A minibinder for a Flavobacteriaceae DUF4476 domain

The surface covered here is a patch of helices and neighbouring loops on a DUF4476 domain-containing protein from Flavobacteriaceae, and the binder is a helical chain of 67 residues. All structures are predicted, and every verdict on binding comes from scoring their interfaces, with nothing measured.

The target sequence is: MKILLFLFISVFSFKTSPVVEEVRNQFPEISSEEQADNFIEQLTKDASAEAKSYIAAMNFMKSRFVKNPFTKLKYFKIGKKELDAVILNNPKNIEMRYIRYLMQKQIPGFLNYSDNIEEDFKLLSTQLVESNYNNTFKLKIINNMLLVSNLTDNEKEILTKLETNI

The binder starts as: MSRRRRRLFRRFRRELEGHFSGLDEEDLLEMFENVGSSPENAEEFVSEFLPPELREPLRRILREYRR

Predicted starting complex, target first:
Amino acid sequence: MKILLFLFISVFSFKTSPVVEEVRNQFPEISSEEQADNFIEQLTKDASAEAKSYIAAMNFMKSRFVKNPFTKLKYFKIGKKELDAVILNNPKNIEMRYIRYLMQKQIPGFLNYSDNIEEDFKLLSTQLVESNYNNTFKLKIINNMLLVSNLTDNEKEILTKLETNI
Amino acid sequence: MSRRRRRLFRRFRRELEGHFSGLDEEDLLEMFENVGSSPENAEEFVSEFLPPELREPLRRILREYRR
């Protein structure tokens, strides 16, 4: 009896770091370069691969808040390098593929960052429902994907069906 | 790159240098070629990356790139 209670308590101790959890809940809703920089500063202290993926996302999103096109390009190149590297090292990570899908759907076409949209969507559509993420986060992922302005009718249909299965 | 396109690139750079600092010429050339080669890329760049006062001058240069 005592051993079972102790093991049961240990199972309930699974947690992401507070900073990753906060950024996960805020993403993709970032409203300023200052907010993105504050998250990057906090995330840099976290050694996790998830923290690295959100640092990449913050660098991508900083480009929206600057006027200088070369600063925009600089932020894009930093974000791409970071995200591609962390996914290379964690190729089956659903959260990182979701981040890349959102970034590639929204990055301007002349930056030539769109090669993984179909493969990331396929992984998400086939593996998200059965993944180990909690249902609140699964629904957040689906809802954020549904907000993409250039979503195809087929993508909408698939995502809507996935939502009913969470 | 052709002599004509090289002259267009210098105009492109000059317009941007008049408004922005910190330009990396290698990055600027890559951007110029990417946005100059496609009308869709050119318009996306002009409308989403440039402040209003630069839009028509740069649109004109990028149209000339494609001639």

Each mutant is made from, and compared with, the working design, the best one so far.

What does L to W at position 28, in the binder's second helix, do? It is predicted to be damaging. Neither the starting design nor this mutant docks convincingly, so there are no reliable contacts to explain why.

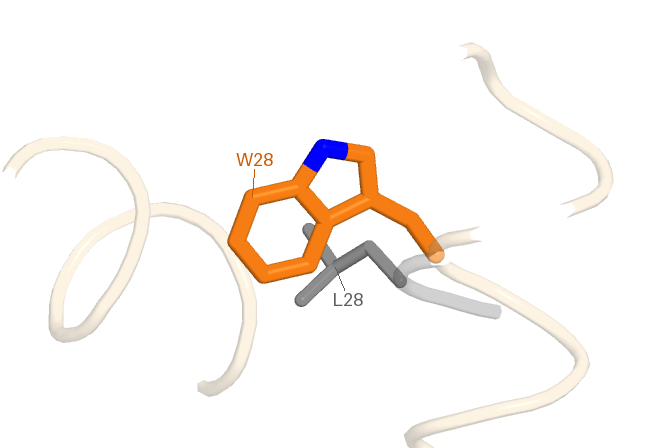
L to W at position 28, with no target residue near enough to draw; close-ups show old side chains in gray, new ones in orange and target residues in blue. Each close-up shows one of several predicted models, with close polar atoms joined by dashes; some don't hold up in repeat predictions, and the text doesn't count them.

How does E to L at position 44, in the third helix, fare? It is expected to hurt. A negative charge gives way to a hydrophobic side chain, but the binder's placement stays uncertain.

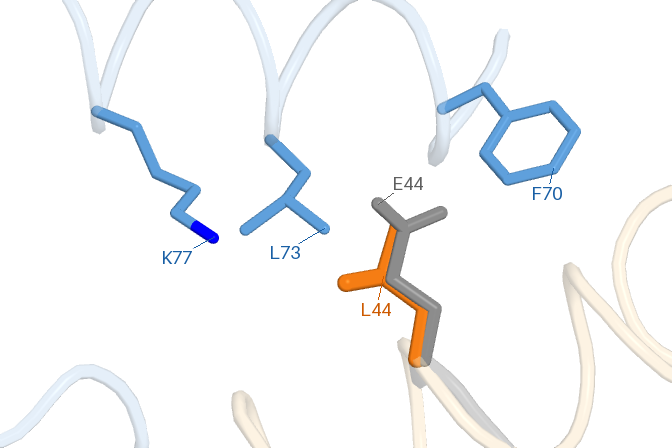
E to L at position 44, with target F70, L73 and K77.

What about E to D at position 30, N to S at 41 and L to I at 50 together? Predicted binding is reduced. These substitutions touch the second helix, the third helix and a loop, and their effects cannot be separated.

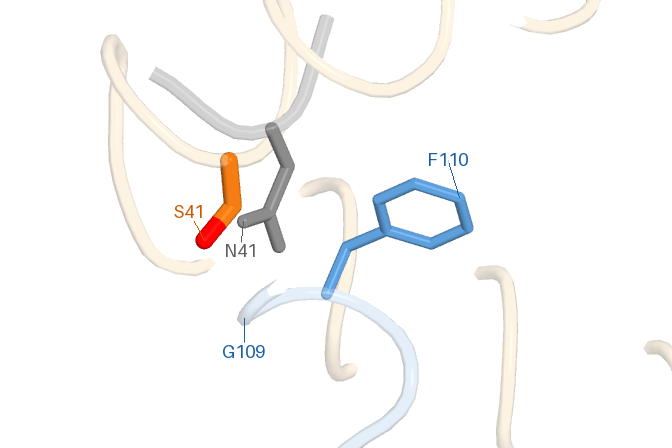
N to S at position 41, with target G109 and F110.

What follows from E to K at position 44, E to A at 48 and F to Y at 49? The mutant comes out behind in the prediction. The third helix becomes less acidic and gains a hydroxyl, with no dependable interface emerging.

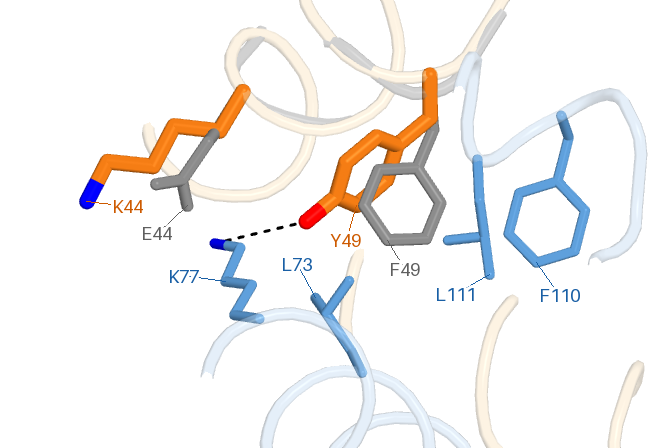
F to Y at position 49 and E to K at 44, with target L73, K77, F110 and L111.

How does L to M at loop position 23 compare? It is inferior by the score. Methionine is hydrophobic like leucine but more flexible, and the docking remains too unsure to offer a reason.

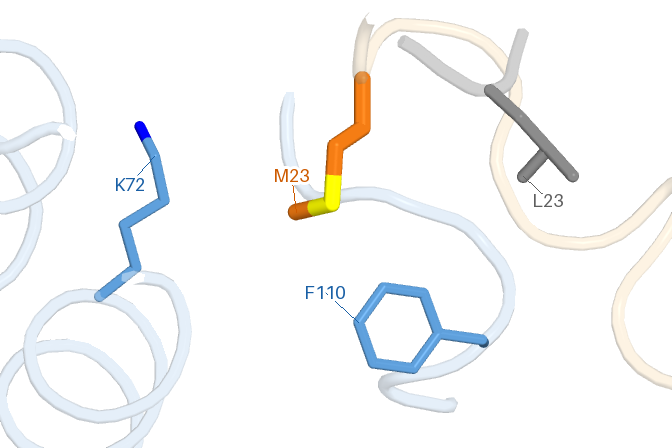
L to M at position 23, with target K72 and F110.

What happens with F to L at position 20, D to E at 27 and N to L at 41? The combination is expected to hurt. A loop loses a ring, an acid lengthens and an amide turns hydrophobic, but none can be singled out.

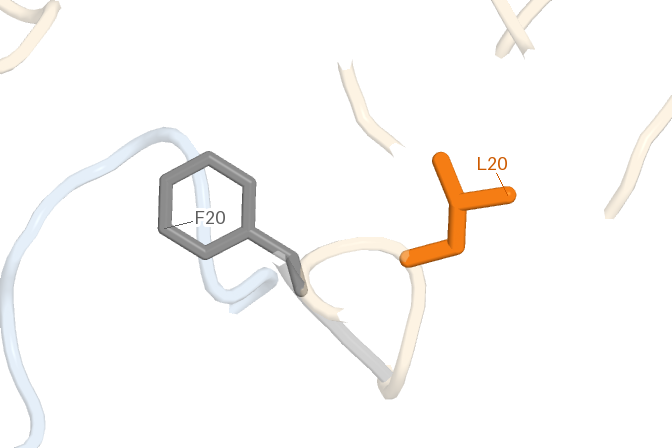
F to L at position 20, with no target residue near enough to draw.

And L to W at position 23? This is predicted to be damaging. The much bulkier side chain leaves the binder still without a settled place on the target.

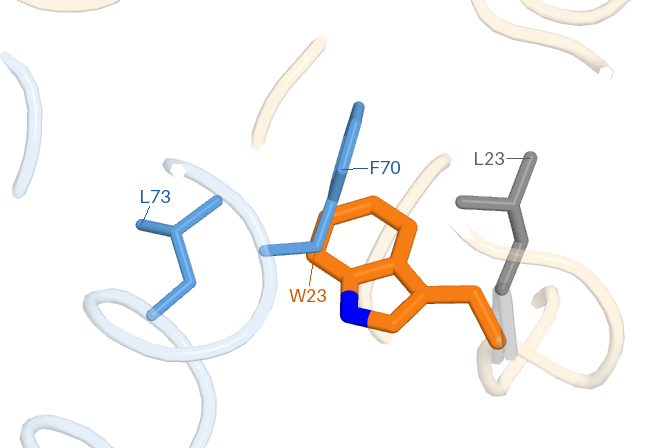
L to W at position 23, with target F70 and L73.

What does L to I at loop position 50 do alone? Predicted binding is reduced. Only the side chain's branch point moves, and no trustworthy contacts account for the loss.

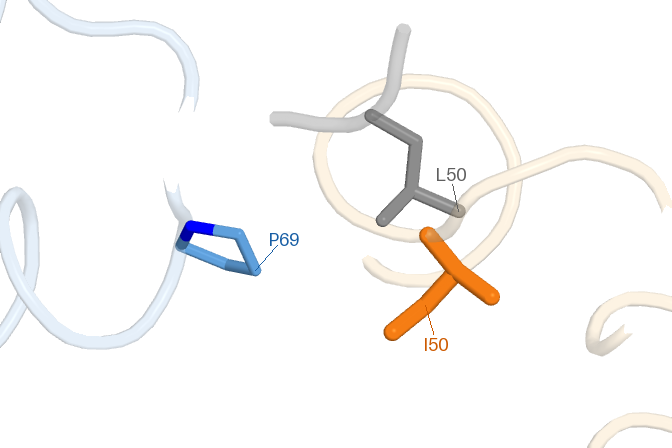
L to I at position 50, with target P69.

How is F to Q at loop position 20 received? It is predicted to be tolerated, scoring about the same. Since neither version docks reliably, this says little about the ring's value in a bound complex.

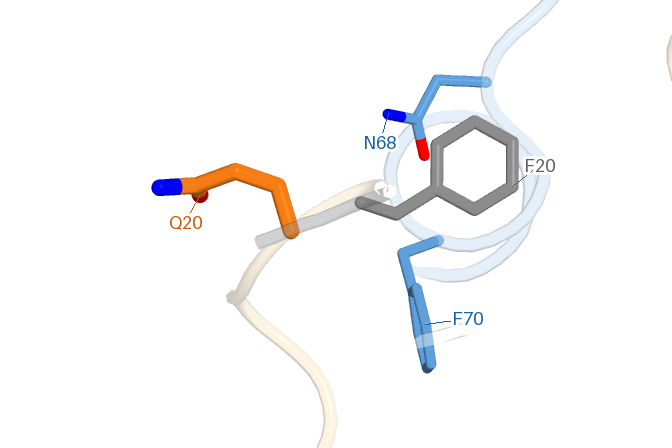
F to Q at position 20, with target N68 and F70.

What comes of D to E at position 27, E to Q at 44 and L to N at 50? Predicted binding is essentially unchanged. The placement is still doubtful, and opposing effects could be cancelling.

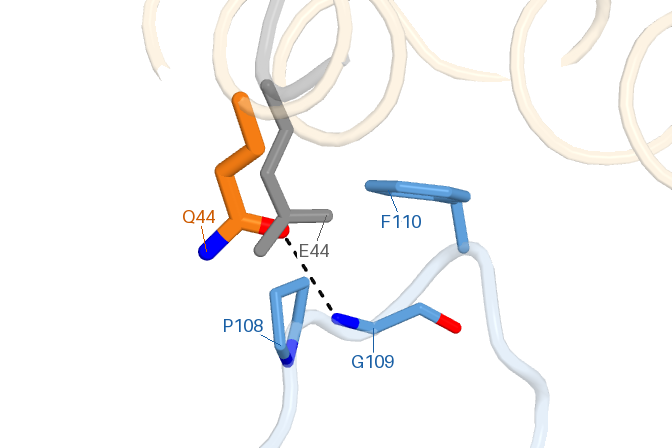
E to Q at position 44, with target P108, G109 and F110.

Where does S to N at loop position 21 land? It comes out behind in the prediction. One polar side chain replaces a smaller one, and the uncertain structures leave the result unexplained.

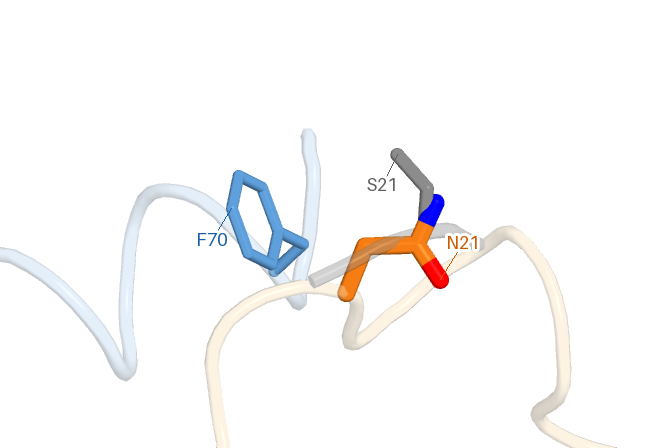
S to N at position 21, with target F70.

What about F to Y at position 20? It is about level by the score. The added hydroxyl brings no credible docking, and the starting sequence remains the working design.

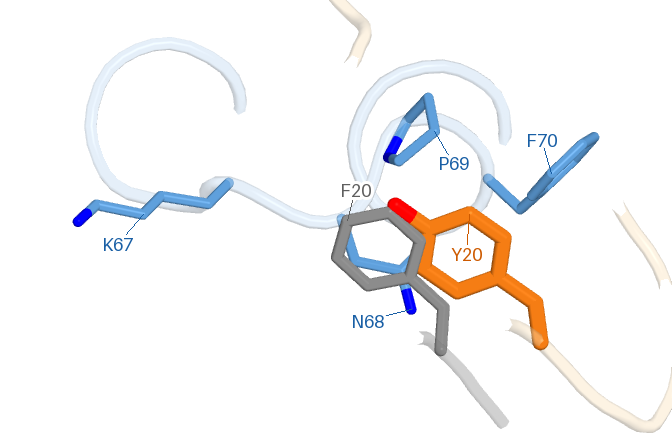
F to Y at position 20, with target K67, N68, P69 and F70.

What does F to L at position 45, in the third helix, do? Predicted binding is greatly improved, and the mutant becomes the working design. The binder now has a well-defined placement, with L45 resting against target P69 and F110. Leucine stays hydrophobic while taking less room, which may let the helix seat against those two rings. That is an inference, since F45 has no reliable contacts for comparison.

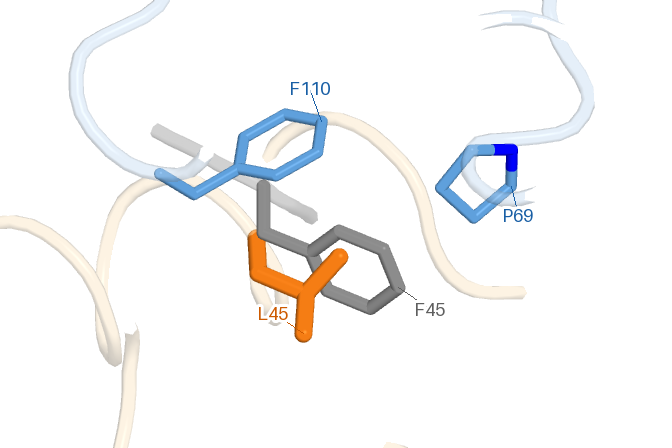
F to L at position 45, with target P69 and F110.

How does F to I at position 49, one helical turn along, fare? It is predicted to be severely damaging. In the working design, F49 lies against target P69, K72, P108 and F110, whereas with isoleucine the convincing docking disappears. A branched side chain may be a poor stand-in for a flat ring here, so F49 stays.

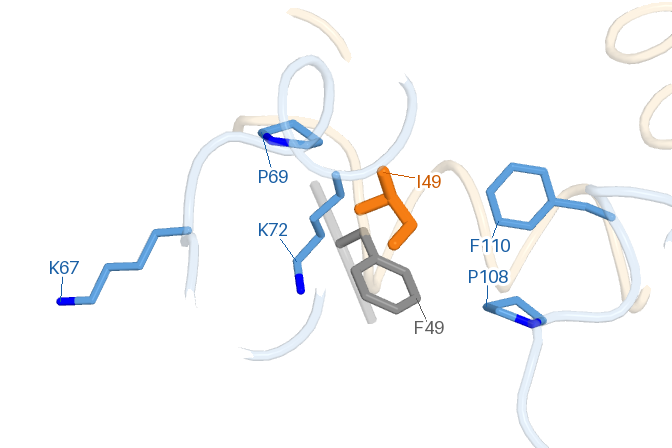
F to I at position 49, with target K67, P69, K72, P108 and F110.

And F to H at position 49? This is predicted to be advantageous and is carried forward. H49 keeps the contacts with target P69, K72 and F110 but gives up P108. A smaller, more polar ring may suit a spot where a lysine borders hydrophobic residues. A ring is no guarantee, though: tyrosine here, with two other substitutions and before L45, did not help.

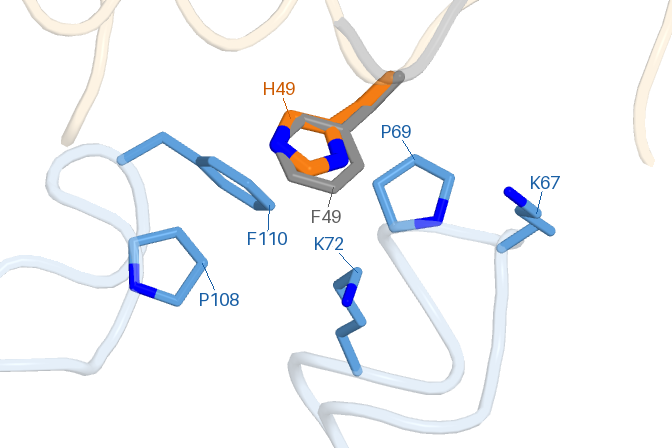
F to H at position 49, with target K67, P69, K72, P108 and F110.

What happens with V to R at position 35, in the second helix? It is expected to hurt badly. V35 sits against target F110, and with arginine the binder no longer finds a reliable placement. A long, charged side chain probably cannot fit this compact hydrophobic contact. Valine is retained.

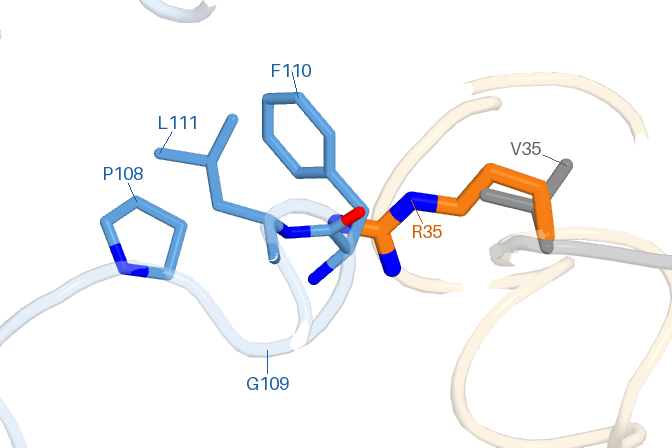
V to R at position 35, overlaid on the earlier design's pose, with target P108, G109, F110 and L111.

How does L to Q at position 23 compare? It is superior by the score and joins the working design. Both side chains touch target F70, so the contacts do not explain the gain. This loop position evidently accepts a polar residue; the methionine and tryptophan mutants, which lacked L45 and H49, are not a like-for-like comparison.

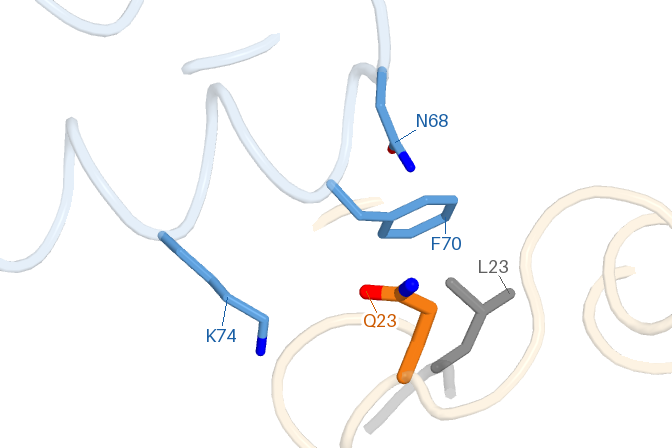
L to Q at position 23, with target N68, F70 and K74.

What results from Q to V at position 23, E to M at 30 and N to H at 41? The mutant comes out ahead in the prediction, and all three substitutions are kept. V23 still touches target F70. E30 forms a salt bridge with target K77, whereas M30 gives that up and lies against both L73 and K77, plausibly covering the leucine and the lysine's hydrocarbon stem. H41, like N41, hydrogen bonds to the backbone of target G109 and contacts G109 and F110. No single substitution can be credited.

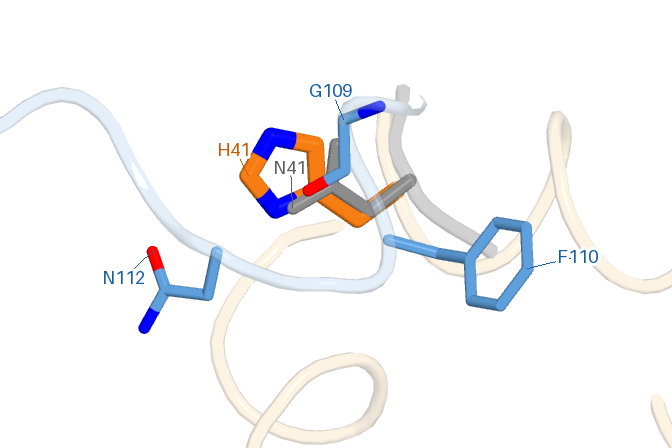
N to H at position 41, with target G109, F110 and N112.

This mutant is the best design overall, far ahead of the start in predicted binding and with a confidently modelled interface. It differs from the start in carrying V23, M30, H41, L45 and H49.

Its sequence is: MSRRRRRLFRRFRRELEGHFSGVDEEDLLMMFENVGSSPEHAEELVSEHLPPELREPLRRILREYRR

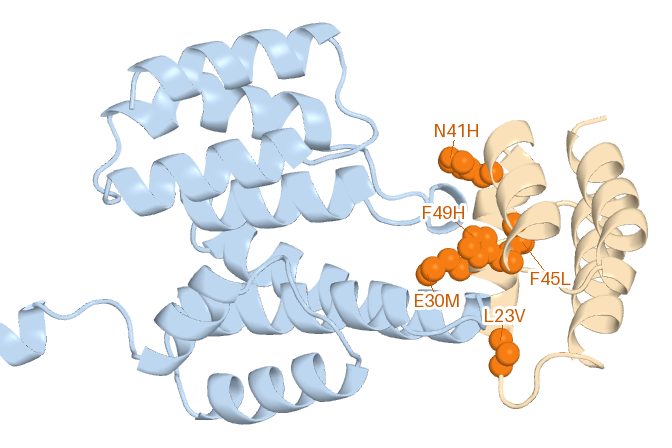
The final complex, with the target pale blue, the binder pale orange and side chains that differ from the start as orange spheres.

What, then, does this target want from a binder? The predictions favor mostly hydrophobic cover for target P69, F70, L73 and F110. Binder L16, F20, V23 and L28 gather around F70, while M31 reaches across P69, F70, L73 and F110, although these roles rest largely on the final model. The clearest preferences are beside target P69 and F110: leucine over phenylalanine at binder position 45, and a small ring, histidine, at 49. Position 35 appears to need a compact hydrophobic side chain against F110.

Around this core, the predictions favor polar partners. Binder N34 hydrogen bonds to the backbone of target F110, H41 to that of G109, and E44 to both. Binder D27 keeps a salt bridge with target K77, with M30 alongside, and position 23 accommodates either glutamine or valine. The choices to avoid, by these predictions, are phenylalanine at 45, isoleucine at 49 and arginine at 35.